A phenylalanine at the start of a helix marks this site on the target, a response regulator from Cytophagales. It belongs to a hydrophobic patch bordered by a loop and a run of acidic residues.

The target sequence is: MLLPQSSASKSKIFLVDDDEDDRFLFLDAINEYKSLVDCEQFTDGEMLMSILSNAETLPDAIFLDLNLPKCNGIECLDYVRQRLGNHLTKVYIISTSSSPRMIETTKAKGATLYIRKPDNFGTLKNLIGIAVQQIFAAKPLPFYLNELVDE

The starting design, a 70-residue minibinder, is: QRIPPIEMFYQIKRRFPGPALTLETITDALAEPYERGQASPAEVEIVRRRLEAHLRRLQRKARRAARARQ

Here is the predicted structure of the unmutated complex.
Amino acid sequence: MLLPQSSASKSKIFLVDDDEDDRFLFLDAINEYKSLVDCEQFTDGEMLMSILSNAETLPDAIFLDLNLPKCNGIECLDYVRQRLGNHLTKVYIISTSSSPRMIETTKAKGATLYIRKPDNFGTLKNLIGIAVQQIFAAKPLPFYLNELVDE
Amino acid sequence: QRIPPIEMFYQIKRRFPGPALTLETITDALAEPYERGQASPAEVEIVRRRLEAHLRRLQRKARRAARARQ
């Protein structure tokens, strides 16, 4: 992707995950996009909801872990979609679960894509990269993004 | 084949969730890639330090959860 100048605003991404090591892994996975995206980290859903309630800055995408303290990920997803409505912000779910019920529930609540944490980091990095690339260019993708990988 | 430190960290963290992670399981899990020539001693040490830090965070989290149940 060619951008006009490095001084152009980066896309804003929010990461919501209470596990410091999962946040480290995520930042490593998006490091190759560091010239294009700026990632702000939140450790619980209450912080996320507080920031979104101010409406000063809306992110281009939110990567949301479903297992959060104080406000579980489903509650956070509900709030985000109620607050943002039809706003263009992408909401990407990252979870350890491949439960069809969970995938269907998050889709019905307005999540953009669902990523199940795979068995190896290389695959996780690939899936996160596909989601990040979607921020910049429309691309038809299956809701359960893991369908694109062969393990 | 070589296994990068980040991959070792990710896989071991997934293999030993929560209470399954101990200093012993960290040591045992890291011995294999070292003995197979898949990682250098320096790479193993980087991953060991990060896994031990992760273990300390898990223990702190468990302690906080125990207090909140009172």

That phenylalanine is F121, and the target's F24 and L25 extend the patch. The loop runs from K117 to N120, and the acidic stretch from D18 to D22. Binder helix 1 lies across the patch and the loop, while helix 3 mainly faces the acids. All structures and binding outcomes here are computed, and none is measured in a laboratory.

The first variant carries E7W. On binder helix 1, E7 rests against target N120 and F121 and hydrogen-bonds to the backbone of F121 and G122. Relative to the starting design, E7W greatly weakens the predicted association. Tryptophan touches N120, F121 and G122, but the hydrogen bonds are gone. Backbone NH groups are exposed at the start of a helix, and a carboxylate probably satisfies them in a way that extra nonpolar surface cannot. E7 stays.

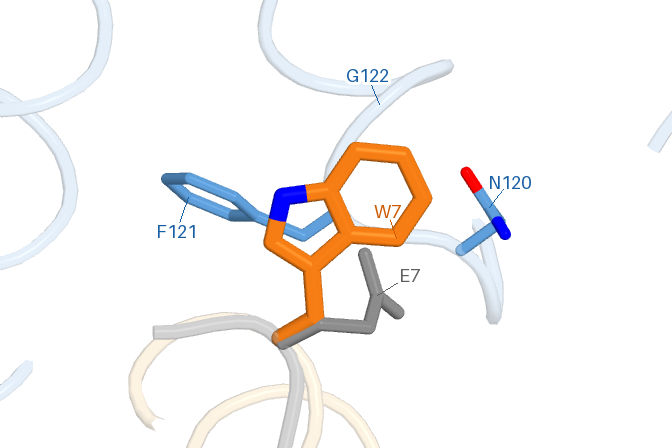
E7W beside target N120, F121 and G122, with the old side chain in gray, the new one in orange and target residues in blue. Dashes in these pictures mark polar contacts in a single prediction; the text goes by what most predictions agree on, which may be fewer bonds.

H54Q changes a helix 3 histidine that touches target D21 and hydrogen-bonds to it. Set against the current lead, still the starting design, this variant is essentially indistinguishable in modelled binding. Glutamine remains against D21 without the hydrogen bond, which suggests that this bond contributes little. The mutation is not adopted.

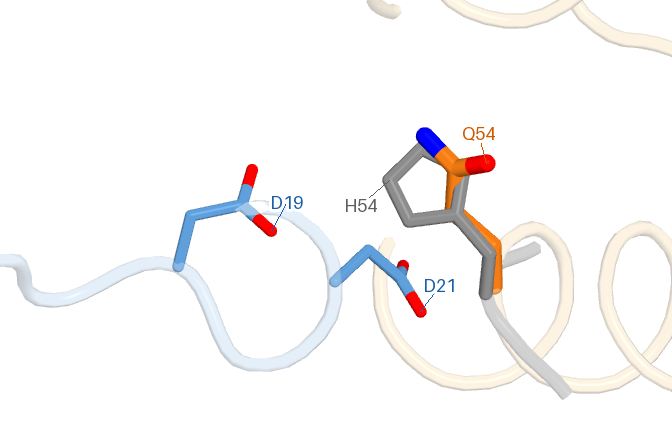
H54Q with target D19 and D21.

I6M alters the helix 1 isoleucine that sits against target F24, L25, D28 and F121. Incorporating it is predicted to reduce affinity. Methionine reaches the same residues, so the contacts alone do not explain the loss. One possibility is that a long, flexible chain costs more to hold in place than a compact, branched one. I6 is retained.

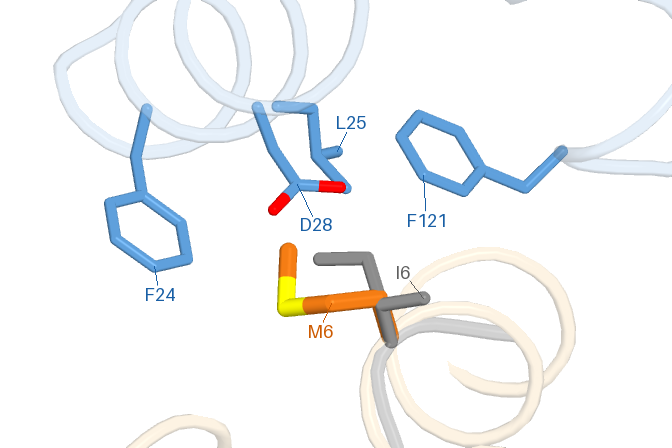
I6M among target F24, L25, D28 and F121.

I6L replaces the same isoleucine, on the same hydrophobic patch, with its isomer. The prediction for I6L: no appreciable change in binding. Leucine keeps all of isoleucine's neighbors, although binder Y10 loses its contact with target L25. The patch seems to accept a shift in where the side chain branches, but with nothing gained, the current lead keeps I6.

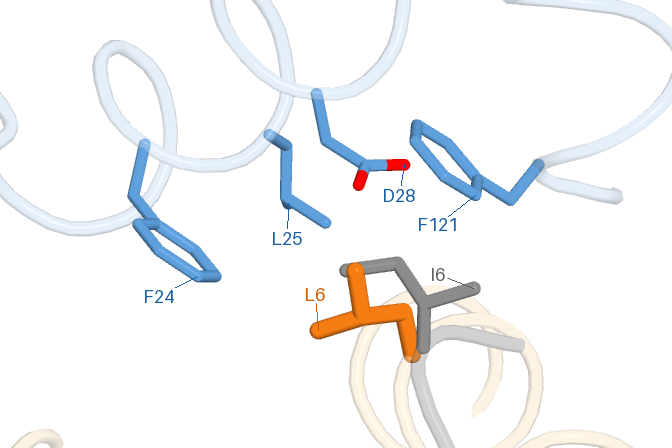
I6L with target F24, L25, D28 and F121.

I6H puts an imidazole ring where isoleucine meets target F24, L25, D28 and F121. Relative to the current lead, it sharply weakens the computed association. The binder can no longer be placed reliably on the target, so there are no new contacts to interpret. A flat, polar ring is probably a poor match for this largely greasy surface, and the variant is dropped.

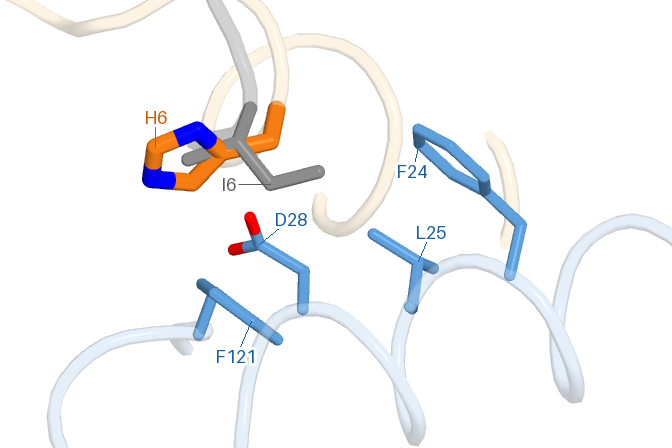
I6H and target F24, L25, D28 and F121.

Y10A trims a helix 1 tyrosine that lies among target L25, P118, D119, N120, F121 and L124 and hydrogen-bonds to the backbone of P118. When this variant is set against the current lead, its predicted binding is far inferior. No dependable bound arrangement emerges. Tyrosine links the hydrophobic patch to the loop, and a methyl group presumably leaves that space unfilled while offering no hydrogen bond. Y10 stays.

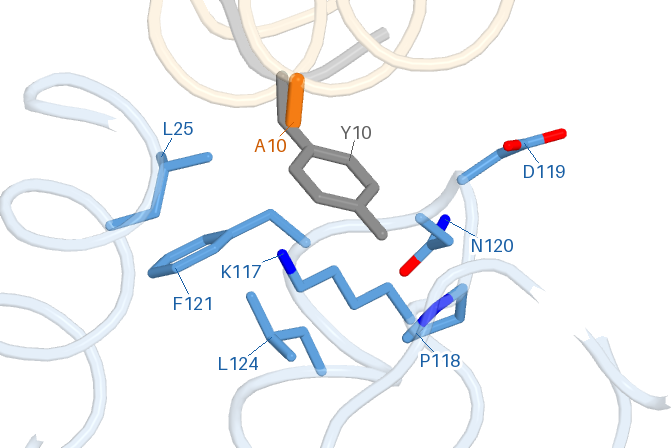
Y10A with target L25, L124 and the segment from K117 to F121.

Q11R changes the next binder residue, a glutamine that only grazes target D119 and N120. Incorporating it is expected to boost affinity. Arginine settles against N120, apparently helped by its longer reach. Its positive charge may also suit the neighborhood of D119, although no salt bridge appears. The Q11R variant becomes the current lead.

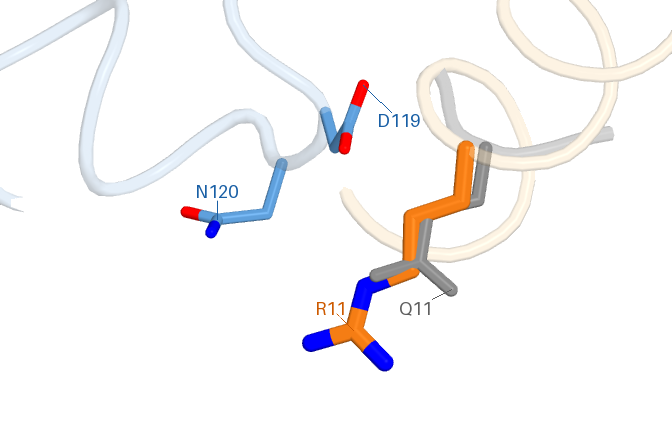
Q11R beside target D119 and N120.

R57H replaces a helix 3 arginine that leans on target E20 and forms salt bridges with E20 and D21. The computed result for R57H: a worse binder. Histidine makes no lasting contact with the target. Being shorter and mostly uncharged at neutral pH, it likely lacks both the reach and the charge to engage these acids. R57 is kept.

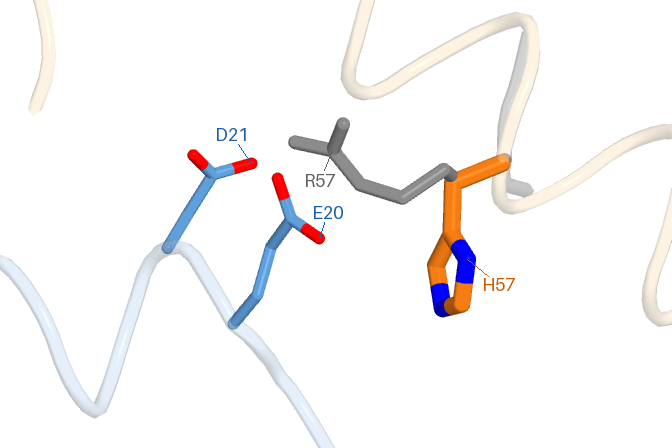
R57H with target E20 and D21.

R14F lies on helix 1, opposite the loop. In the current lead, R14 hydrogen-bonds to the backbone of target K117 but sits near another positive charge, target R116. Relative to that design, R14F strengthens the predicted association. Phenylalanine gives up the hydrogen bond and lies against target P118 and D119. Relief of charge repulsion and nonpolar contact with the loop may both contribute, and this mutation does not separate them. The current lead is now Q11R+R14F.

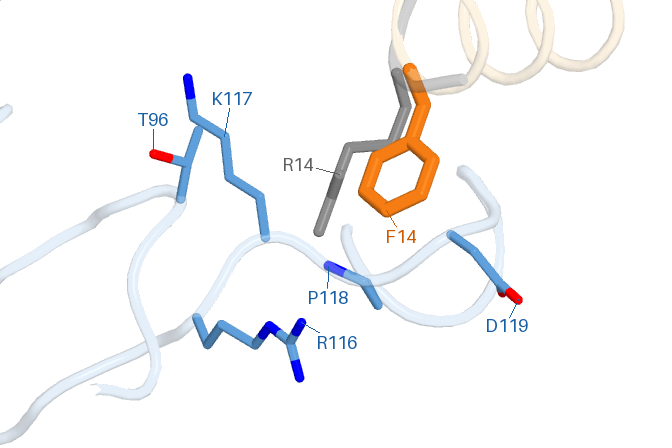
R14F near target T96, R116, K117, P118 and D119.

E7R reverses the charge of the binder glutamate that touches target N120 and F121 and bonds to the backbone of F121 and G122. Compared with the current lead, the variant proves far inferior in modelled binding. Arginine retains only a contact with F121. Like tryptophan, its side chain cannot accept hydrogen bonds from backbone NH groups, which supports the idea that glutamate caps the target helix. E7 again stays.

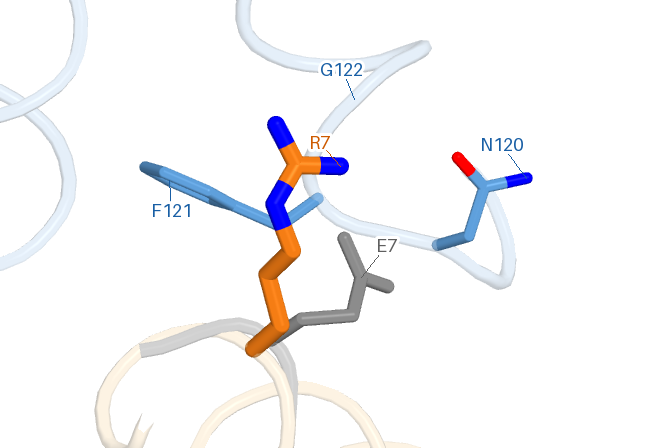
E7R beside target N120, F121 and G122.

H54Q returns, now on the Q11R+R14F background, where the histidine still touches and hydrogen-bonds to target D21. Incorporating it is predicted to leave affinity about the same. Glutamine again keeps the contact without the bond, and binder K13 picks up a contact with target L25. Trading one largely neutral polar residue for another seems to matter little here, and the current lead is unchanged.

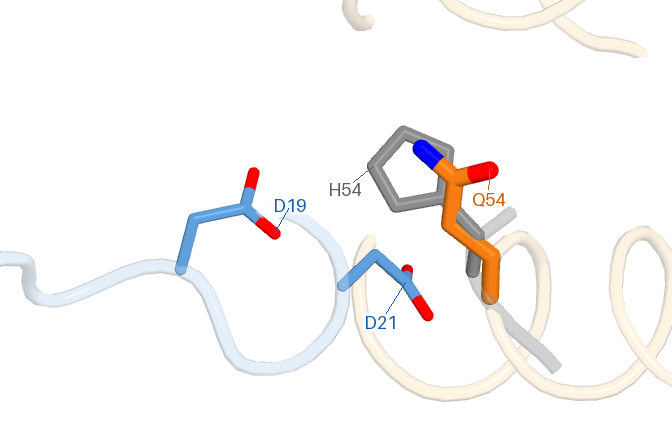
H54Q alongside target D19 and D21.

H54R swaps that same histidine, hydrogen-bonded to target D21, for a longer, positively charged residue. The prediction for H54R: a better binder. Arginine stays against D21 and forms salt bridges with target D19 and D21. Meanwhile, binder K13 loses its own bridge to D19 and gains contact with target L25. That L25 contact also appears with H54Q, to no benefit, so the new charge pairing is the likelier cause. The current lead becomes Q11R+R14F+H54R.

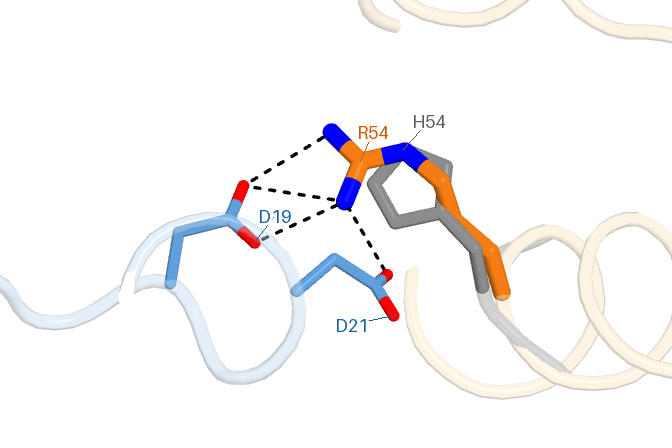
H54R with target D19 and D21.

K61R, farther along helix 3, replaces a lysine that forms a salt bridge with target D18. Relative to the current lead, it does not noticeably alter the computed association. Arginine merely brushes target D18 and D19, and the bridge is lost. An ion pair at the rim of the interface, probably well exposed to water, may be worth little. K61 remains.

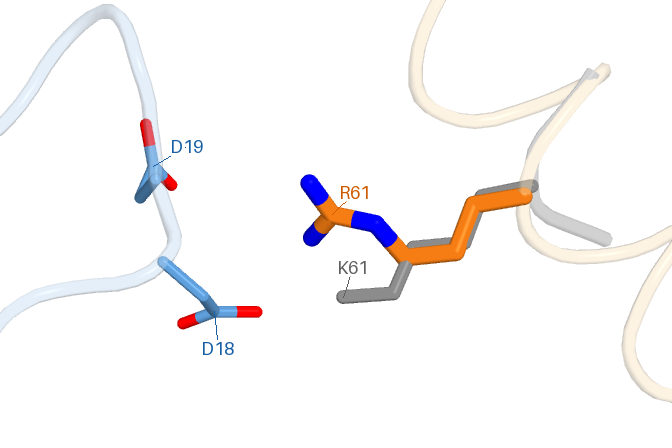
K61R near target D18 and D19.

F14M exchanges the binder ring lying on target P118 and D119 for a flexible nonpolar chain. Set against the current lead, the variant shows much the same predicted binding. Methionine rests on target K117 instead. Since different contacts give a similar result, the earlier gain at this position may owe more to replacing arginine with an uncharged, nonpolar residue than to a specific fit of the ring. F14 is retained.

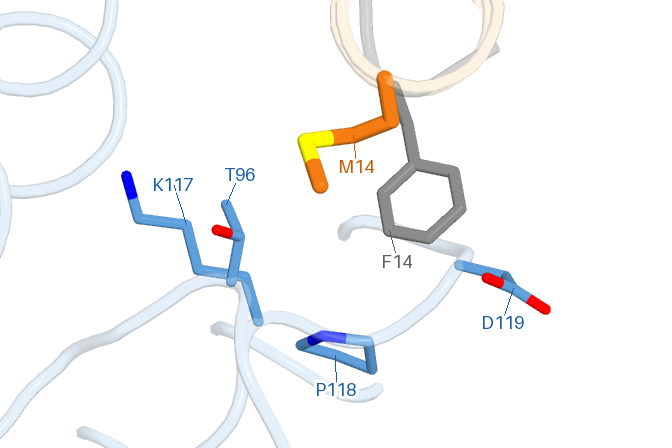
F14M with target T96, K117, P118 and D119.

Y10N places a small amide where the binder's tyrosine spans target L25, L124 and P118 through F121, bonding to the P118 backbone. Incorporating it is expected to reduce affinity severely. As with alanine, the binder's position on the target becomes uncertain. Asparagine can form hydrogen bonds, but it is probably too short to reach the same backbone and too small to stand in for the ring. Y10 is kept.

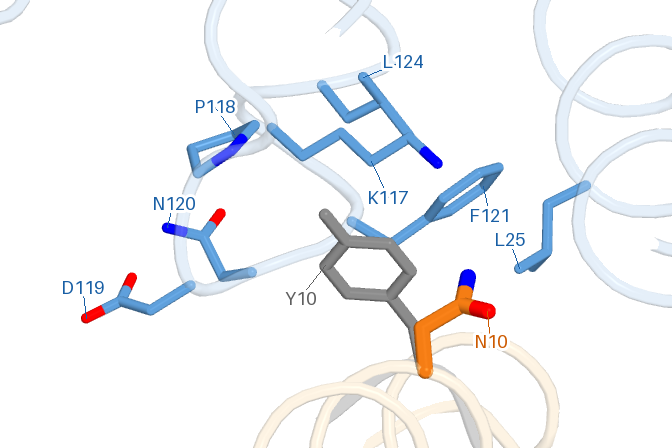
Y10N laid onto the earlier design's pose, with target L25, L124 and K117 through F121.

I6V removes a carbon from the binder isoleucine that contacts target F24, L25, D28 and F121. The modelled result for I6V: no real change in binding. Valine touches only F121, so covering the whole patch appears unnecessary at this position. Taken with the leucine, methionine and histidine variants, this suggests that a branched aliphatic side chain matters more than breadth of contact. I6 stays.

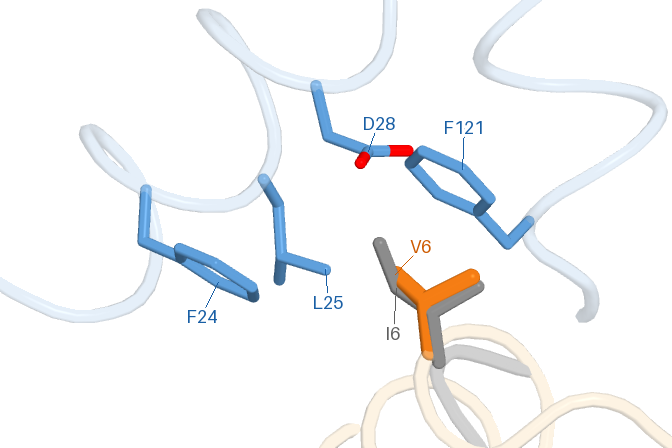
I6V among target F24, L25, D28 and F121.

The best design overall is Q11R+R14F+H54R, which has a confidently modelled interface and is predicted to bind far better than the starting design.

Its sequence is: QRIPPIEMFYRIKFRFPGPALTLETITDALAEPYERGQASPAEVEIVRRRLEARLRRLQRKARRAARARQ

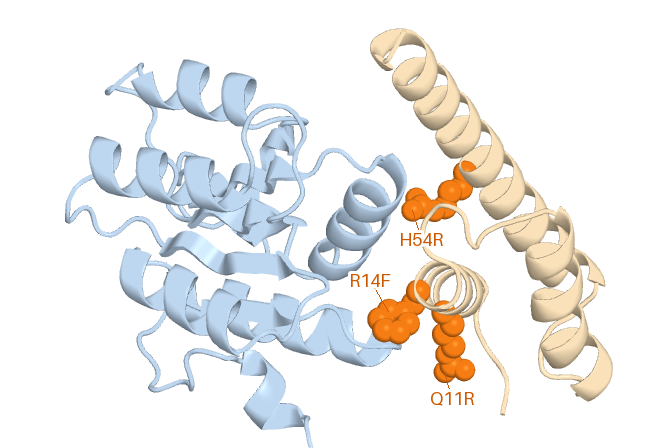
The whole final complex, with the target in pale blue, the binder in pale orange and the side chains changed by Q11R+R14F+H54R as orange spheres.

The predictions favor a binder anchored around target F121 by positions 6, 7 and 10 of helix 1. Position 10 does best with tyrosine, which spans the patch and loop and bonds to the backbone of target P118. Position 7 favors glutamate, able to accept hydrogen bonds from the backbone of target F121 and G122. Position 6 takes isoleucine, leucine or valine about equally well. Along the loop, position 14 prefers a nonpolar residue, either phenylalanine or methionine. Arginine is favored at position 11, though its contact with target N120 is not evident in the final complex, so the reason remains uncertain.

Opposite the acidic stretch, the predictions favor long, positive side chains on helix 3, with arginines at positions 54 and 57 pairing with target D19, E20 and D21. Position 61 accepts lysine or arginine. The choices they argue against are small residues at position 10, tryptophan or arginine at 7, histidine or methionine at 6, and histidine at 57. Positive charge is expected to help where it reaches the central acids, and is best avoided at position 14, close to target R116.